# Fitting a minibinder to an EthD domain

A binder at this site on the EthD domain-containing protein from an Actinomycetes bacterium faced a mixed chemical problem. Nonpolar side chains offered surface to bury, glycines left backbone exposed, and arginines and acidic groups lay close by, needing either water or a polar partner.

Target sequence: MSTKAMGPSPTGLLLLSTWLPDELHDAFSGWCDDHHRELLTVPGFMRARRLAFVEGSAAGDDAQFLTMYETADLAVLSSDPYVEHGRNSGGLPEFLRGKLRMARLDCELESATPVDWWSGTAFSEILMITRPEGAPFPGSGAAATDALPITVRSYRASQGPRVRLAESLGDAPAHDAITASEHWSRWRCVFEESAPAGAF

Starting binder, 81 residues: MKLKLIDDFPDLFPKPVEREDGSTVYFMMVEDEDGDAYQFIVTVDKDGEKTLESPDDSLEEYLEKYGDDPDEIIEELLSLQ

Here is the predicted structure of the unmutated complex.
Amino acid sequence: MSTKAMGPSPTGLLLLSTWLPDELHDAFSGWCDDHHRELLTVPGFMRARRLAFVEGSAAGDDAQFLTMYETADLAVLSSDPYVEHGRNSGGLPEFLRGKLRMARLDCELESATPVDWWSGTAFSEILMITRPEGAPFPGSGAAATDALPITVRSYRASQGPRVRLAESLGDAPAHDAITASEHWSRWRCVFEESAPAGAF
Amino acid sequence: MKLKLIDDFPDLFPKPVEREDGSTVYFMMVEDEDGDAYQFIVTVDKDGEKTLESPDDSLEEYLEKYGDDPDEIIEELLSLQ
Repeated sequence: MSTKAMGPSPTGLLLLSTWLPDELHDAFSGWCDDHHRELLTVPGFMRARRLAFVEGSAAGDDAQFLTMYETADLAVLSSDPYVEHGRNSGGLPEFLRGKLRMARLDCELESATPVDWWSGTAFSEILMITRPEGAPFPGSGAAATDALPITVRSYRASQGPRVRLAESLGDAPAHDAITASEHWSRWRCVFEESAPAGAF
Repeated sequence: MKLKLIDDFPDLFPKPVEREDGSTVYFMMVEDEDGDAYQFIVTVDKDGEKTLESPDDSLEEYLEKYGDDPDEIIEELLSLQ
């Protein structure tokens, strides 16, 4: 595989929402750090982040962790190296077997603002908005504050929902008007690593 | 025997993965009636031949506990999708 110096922006996104007993949070987080690094060795996995829940609209049924993997494209998630990694990875450790509930969205990028959002900076504060399958999100919601450097990305998930991520470095992202059919959640990054140079 | 599918394996493969060689790979986490959980991988090749494996010691543990024929395990697992 040939990787250009600037490389194209990732168009794939794997989102994993996780619920688990409180007493397992520390052990889960420790296992995840190694697991994220292992996945970053798979060709096409470009960055991994795990985020802790801050607040959201689901009235106590919100996930506790969100894991995000930016991938070169959606096809990485069905590629032979990814499948072989799954066969060889050992799966979930015994202490987590049967203890997690997870929800997965395999997402393809529809739009991003700014167009150079993939500058290597990983913003640590995230507002996620999920809407049922349907029309794409409108633009960035023009009313987002100009006082904060932010990125906004909108995705279509293969499972049907659309997802928008508004990300910033130290302040909560701007809160757009959210319709009754949309859900929102805020997240704070607790782990972030990018794929090693030359892993592509 | 009644296994049920549980949703704690999706960061690997929450749905069947169709490969270019025509095979389909199923990654599944299941629970038995005692609450014991197992991770299984079923591959169905382009000719319909099926194989069963686990990324860990789940299959060995399951066979030790139940002694089932692998083909019967595969049939039950595929029925859970």

All structures and binding effects here were model predictions, and experiments might show otherwise. Each step made one or two swaps in the incumbent, the best design up to that point.

## 1. A37L and P55I

The binder's Ala37, in its third strand, lay against the target's Arg97 and formed a backbone hydrogen bond with it, while its loop residue Pro55 covered the target's Gly90 and Gly91. Our calculations indicated that A37L with P55I disfavored complex formation.

Both replacements kept their neighbors, but that hydrogen bond disappeared, as did the salt bridge from the binder's Asp57 to Arg97. Added bulk may have disturbed this region, though neither swap was tested alone.

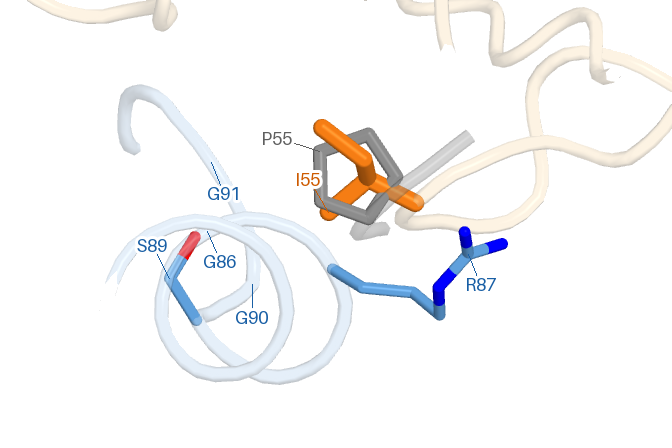
P55I beside the target's Gly90 and Gly91, with the old side chain gray, the new one orange and target residues blue. Dashes in these pictures mark polar contacts in a single prediction; a bond that most other predictions lack is treated as absent in the text.

## 2. Q39E

Also in the third strand, the binder's Gln39 touched the target's Gly91 and Leu92 and hydrogen-bonded to the Leu92 backbone. Q39E was judged, by prediction, probably a worse binder.

Glutamate kept a hydrogen bond there but no longer rested against Leu92. A charged group is costlier to withdraw from water than an amide, which may explain the setback.

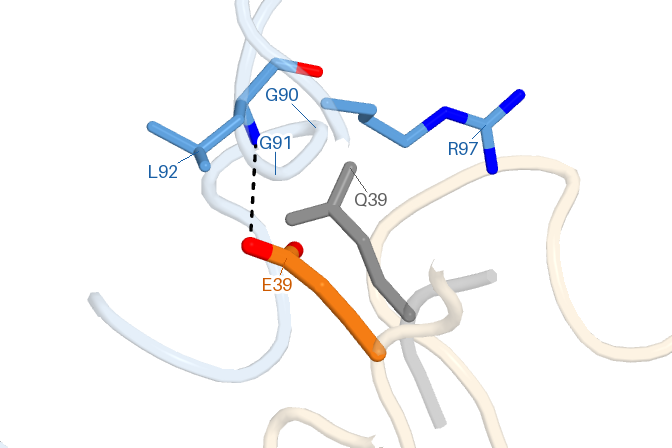
Q39E with the target's Gly90, Gly91, Leu92 and Arg97.

## 3. L12M

Leu12, in the binder's early loop, used its backbone to hydrogen-bond with the target's Tyr82 and Arg104. Under L12M, predicted affinity went up, and the variant became the incumbent.

Methionine reached the target's Trp31, His35, Ser89 and Gly91, while the binder's neighboring Asp11 gained contacts with the target's His35, Leu39 and Tyr69. A flexible, unbranched side chain probably let the loop settle more closely.

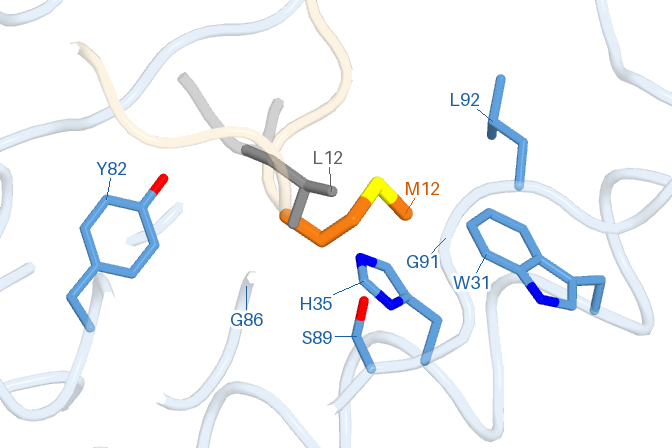
L12M among the target's Trp31, His35, Tyr82, Ser89 and Gly91.

## 4. A37D

The binder's Ala37 still nestled against the target's Arg97, secured by its backbone hydrogen bond. Next to the incumbent, the A37D variant was predicted to bind far worse.

Aspartate only grazed the target's Arg97 and Gly98, and no salt bridge replaced the lost hydrogen bond. As with leucine earlier, a larger side chain apparently hindered the close approach that alanine allowed.

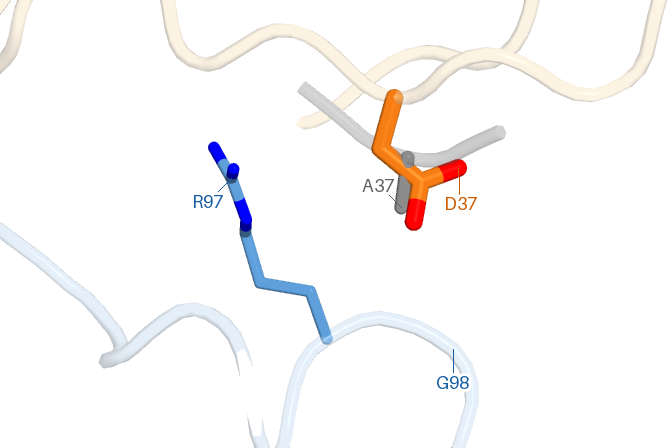
A37D beside the target's Arg97 and Gly98.

## 5. E20K and Q39E

The binder's loop residue Glu20 sat near the like-charged Asp80 of the target, and its Gln39 now touched the target's Arg97 as well as Gly91 and Leu92. The variant with E20K and Q39E bound far worse in the model.

Lys20 found no lasting partner, and Glu39 retained only its hydrogen bond to the Leu92 backbone. Q39E had already been unfavorable alone, so the loss could not simply be blamed on lysine.

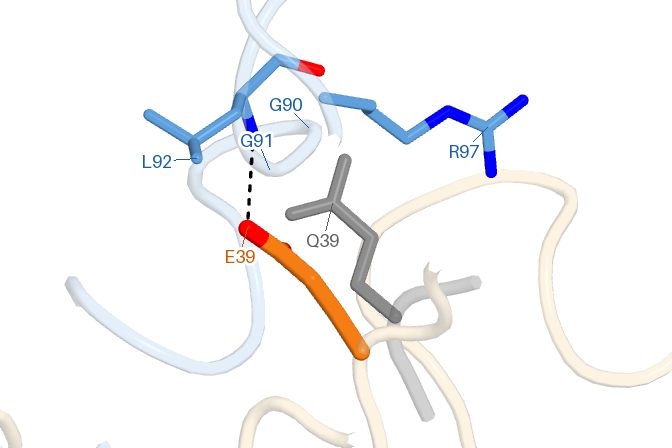
Q39E near the target's Gly90, Gly91, Leu92 and Arg97.

## 6. Q39I

The binder's Gln39 combined a hydrogen bond to the target's Leu92 backbone with contacts spanning Gly91, Leu92 and Arg97. For this binder, Q39I was predicted to hinder binding severely.

Isoleucine touched only Leu92 and could offer no side-chain hydrogen bond. Taken with the glutamate result, this suggested a position suited to a side chain both polar and neutral.

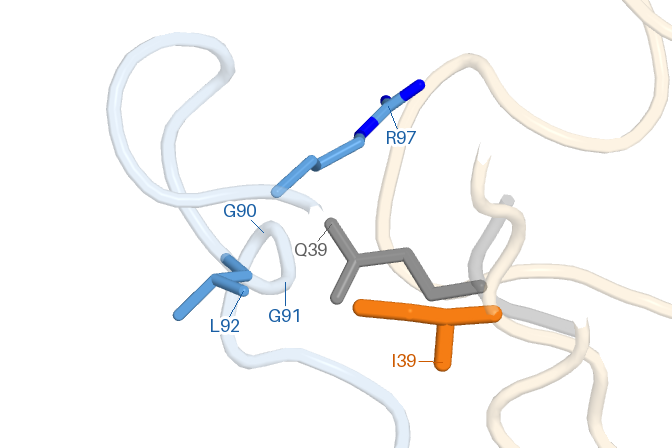
Q39I with the target's Gly90, Gly91, Leu92 and Arg97.

## 7. D11G

Asp11, in the binder's early loop, lay against the target's Leu16 and Leu39 and hydrogen-bonded to its His35, Tyr69 and Tyr82. Our calculations indicated that D11G disfavored association with the target.

Glycine merely brushed the target's Arg104, and the binder's Met12 left the target's Trp31 and Gly91. The aspartate had probably anchored the loop, and glycine's extra flexibility may have compounded its loss.

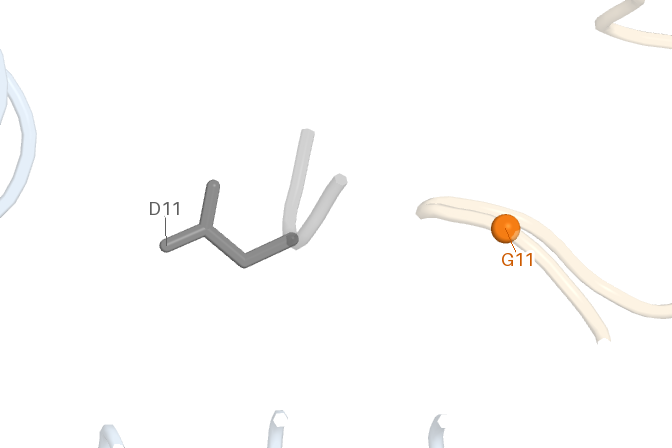
D11G, with the old binder laid onto the new pose and no target residue near enough to draw.

## 8. D7E

Earlier in that loop, the binder's Asp7 made only glancing contact with the target's Met102. The prediction for D7E read as probably a weaker binder.

Glutamate held no consistent contact, and the binder's Asp11 lost the target's Leu39 and Tyr69. The extra methylene may have shifted the loop, but the sparse contacts at position 7 explained little.

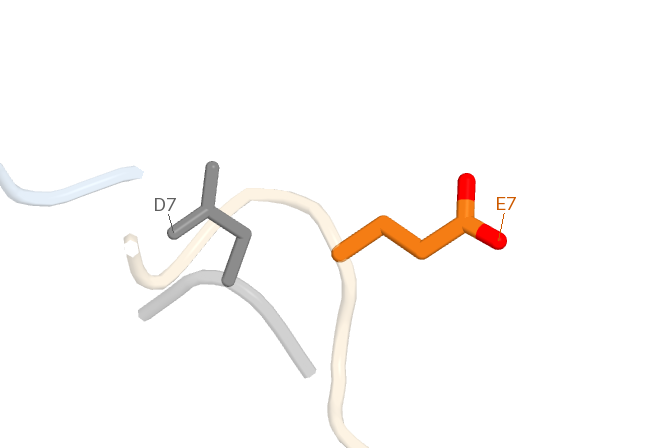
D7E, with the old binder superimposed on the new pose and no target residue within drawing range.

## 9. E61A

Glu61, in the binder's first helix, formed a salt bridge with the target's Arg97 while lying near the target's like-charged Glu94. Under E61A, computed affinity went down.

Alanine made no stable contact, and the backbone hydrogen bond between the binder's Ala37 and Arg97 also vanished. Attraction to the arginine evidently outweighed any repulsion from Glu94.

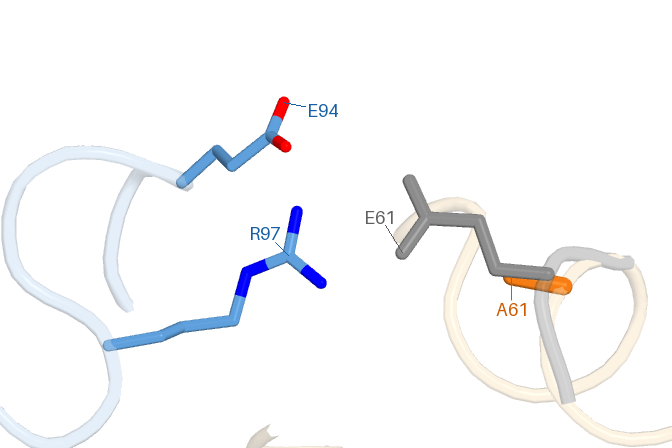
E61A near the target's Glu94 and Arg97.

## 10. R19Q and E20S

Arg19, in the binder's first strand, touched the target's Val83 and formed salt bridges with its Asp80 and Glu84, but lay near its positive Arg87. The binder's Glu20 faced the negative Asp80. Next to the incumbent, the variant with R19Q and E20S was predicted to bind better, and it took over.

Gln19 kept Val83 and hydrogen-bonded to Arg87, while Ser20 hydrogen-bonded to Asp80 through both backbone and side chain. Replacing like-charge encounters with hydrogen bonds plausibly repaid the lost salt bridges, though the swaps' shares could not be separated. The binder's Met12 also shifted, leaving the target's Trp31, His35 and Gly91.

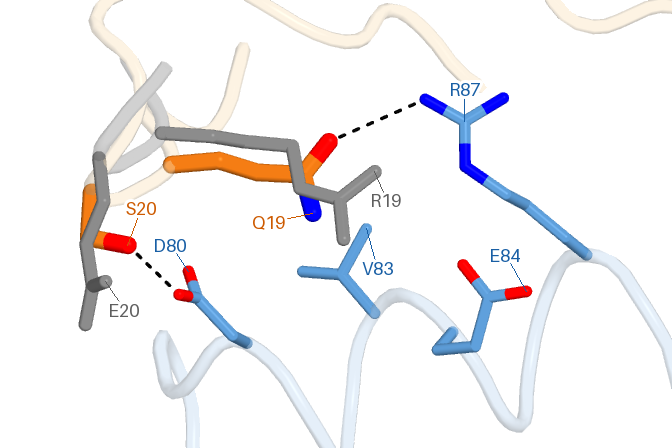
R19Q and E20S beside the target's Asp80, Val83, Glu84 and Arg87.

## 11. Q19W and Q39N

The binder's Gln19 met the target's Val83 and Arg87, and its Gln39 spanned the target's Gly91, Leu92 and Arg97. The variant with Q19W and Q39N was expected to bind far worse.

The model could not place this binder reliably, so no new contacts could be read. Tryptophan might have been too bulky or asparagine too short, but both explanations remained conjecture.

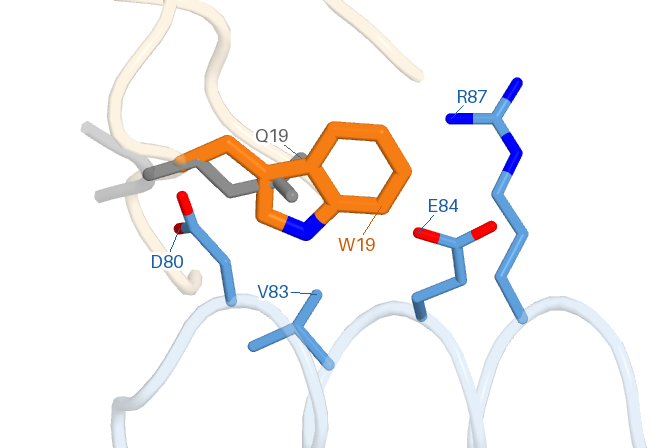
Q19W with the target's Asp80, Val83, Glu84 and Arg87.

## 12. F9M

Phe9, in the binder's early loop, rested on the target's Leu92. For this binder, F9M was roughly neutral for predicted binding, and the incumbent stayed.

Methionine gave up Leu92 and only skimmed the target's Met102. The aromatic contact had therefore probably contributed little.

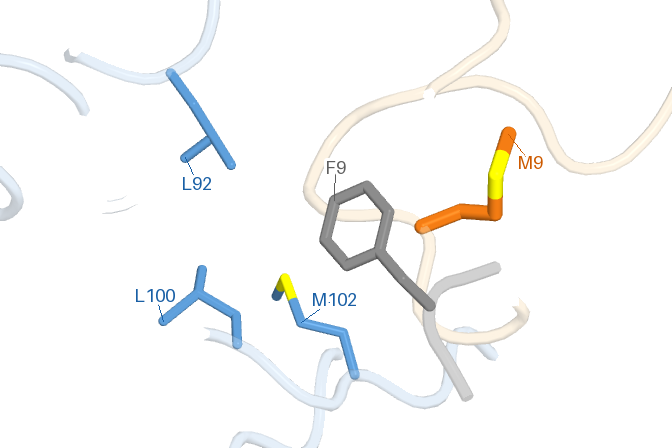
F9M near the target's Leu92, Leu100 and Met102.

## 13. F9L

The binder's Phe9, still against the target's Leu92, was next replaced by a branched side chain. Our calculations indicated that F9L was about neutral toward complex formation, and it was not adopted.

Leucine, too, made only faint contact with the target's Met102. The position seemed tolerant of different nonpolar shapes.

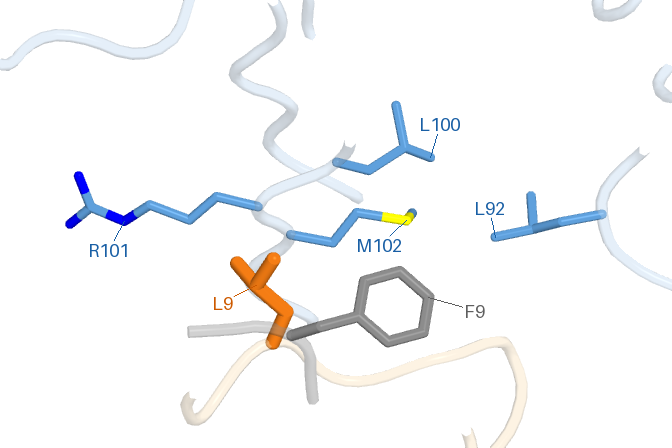
F9L near the target's Leu92, Leu100, Arg101 and Met102.

## 14. F13P

The binder's loop residue Phe13 lay on the target's Tyr82 and Val83. F13P was assessed in the model as probably a better binder, and it became the incumbent.

Proline kept Tyr82 and exchanged Val83 for the target's Arg104, with which the binder's Asp11 regained a backbone hydrogen bond. By restricting the backbone, proline may have held the loop in a shape suited to the target.

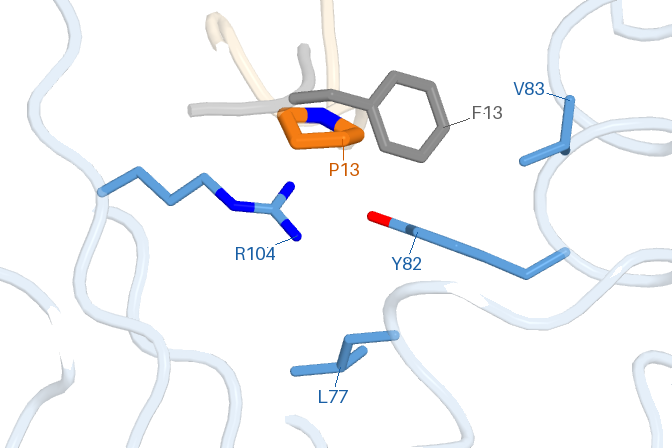
F13P with the target's Tyr82, Val83 and Arg104.

## 15. E53Y

Glu53, in the binder's fourth strand, formed a salt bridge with the target's Arg87. Under E53Y, predicted affinity fell.

Tyrosine scarcely reached the target's Arg87 and Asn88, and the binder's Thr43 lost its hydrogen bond to Arg87. The carboxylate had probably helped position the arginine for its other partners.

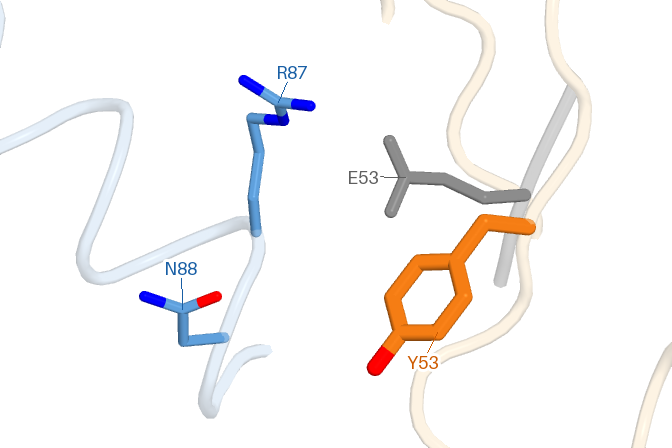
E53Y beside the target's Arg87 and Asn88.

## 16. M29W

Met29, in the binder's second strand, touched the target's Leu92 and Arg97. Compared with the incumbent, the M29W variant bound worse in the calculation.

Tryptophan retained only Leu92. The binder's Ala37 also lost its hydrogen bond to Arg97, and Gln39 its contact there, suggesting that the rigid indole crowded an arrangement that methionine accommodated.

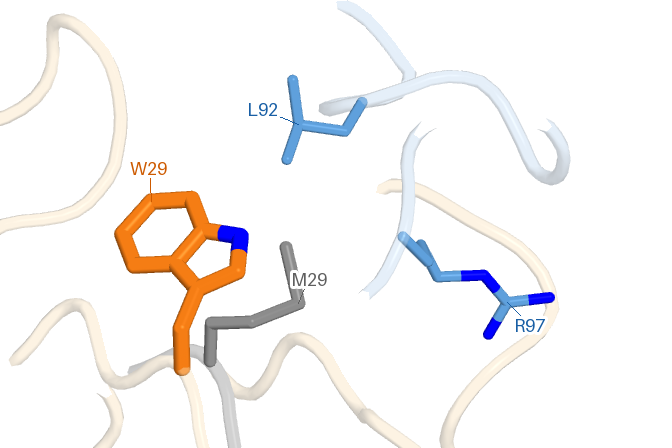
M29W with the target's Leu92 and Arg97.

## 17. M12A

By now the binder's Met12 lay against the target's Tyr82 and Gly86, with a backbone hydrogen bond to the target's Arg104. The M12A variant was predicted to bind less well.

Alanine preserved that bond but lost the side-chain contacts, and the binder's Asp11 and Pro13 parted from Arg104. Since leucine had also been inferior, the position apparently rewarded both reach and flexibility.

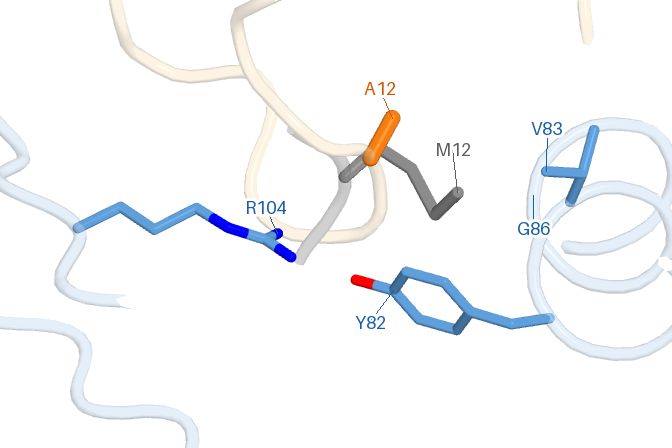
M12A near the target's Tyr82, Val83, Gly86 and Arg104.

## 18. F27L and E53H

Phe27, in the binder's second strand, covered the target's Val83 and Gly86, and the binder's Glu53 paired with the target's Arg87. For this binder, F27L with E53H greatly hindered modelled binding.

Leu27 hardly met Gly86, and His53 replaced the salt bridge with a hydrogen bond to the Arg87 backbone. Losing a flat ring over glycine and losing a charge pair could each have contributed.

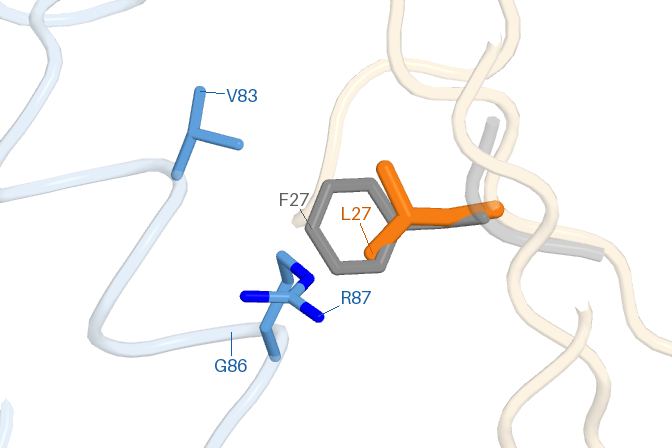
F27L beside the target's Val83, Gly86 and Arg87.

## What the target asked of a binder

The best design came from step 14 and carried L12M, F13P, R19Q and E20S. It was predicted to bind far better than the start, with a confidently modelled interface.

Final sequence: MKLKLIDDFPDMPPKPVEQSDGSTVYFMMVEDEDGDAYQFIVTVDKDGEKTLESPDDSLEEYLEKYGDDPDEIIEELLSLQ

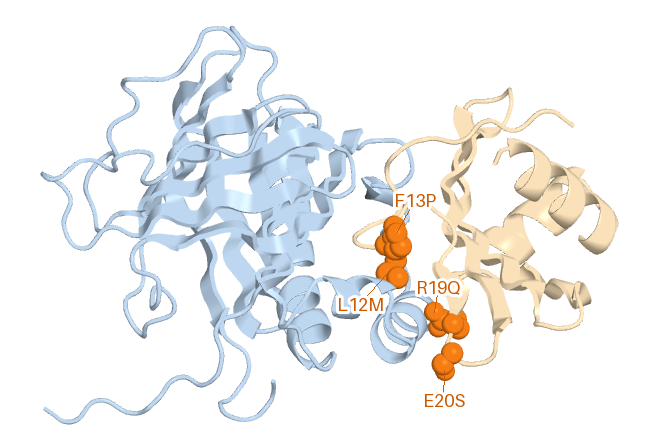
The final complex, with the target pale blue, the binder pale orange and side chains differing from the start as orange spheres.

In the binder's early loop, the predictions favored aspartate at 11 against the target's His35, a long, flexible methionine at 12 on the target's Tyr82 and Gly86, and proline at 13 near the target's Arg104. Position 9 accepted each nonpolar residue tried, whereas position 7 preferred aspartate to glutamate.

Along the target's helix from Asp80 to Arg87, they favored neutral hydrogen-bonding residues at binder positions 19 and 20, tested as a pair, and glutamate at 53 to meet Arg87. The case for an aromatic ring at 27 rested on a combined swap.

Around the target's Leu92 and Arg97, they favored glutamine at binder position 39, a small alanine at 37, a pliable methionine at 29 and glutamate at 61. They disfavored crowding this region, making position 39 acidic or purely nonpolar, trimming the side chains at 11 or 12, and removing the acidic partners of Arg87 and Arg97.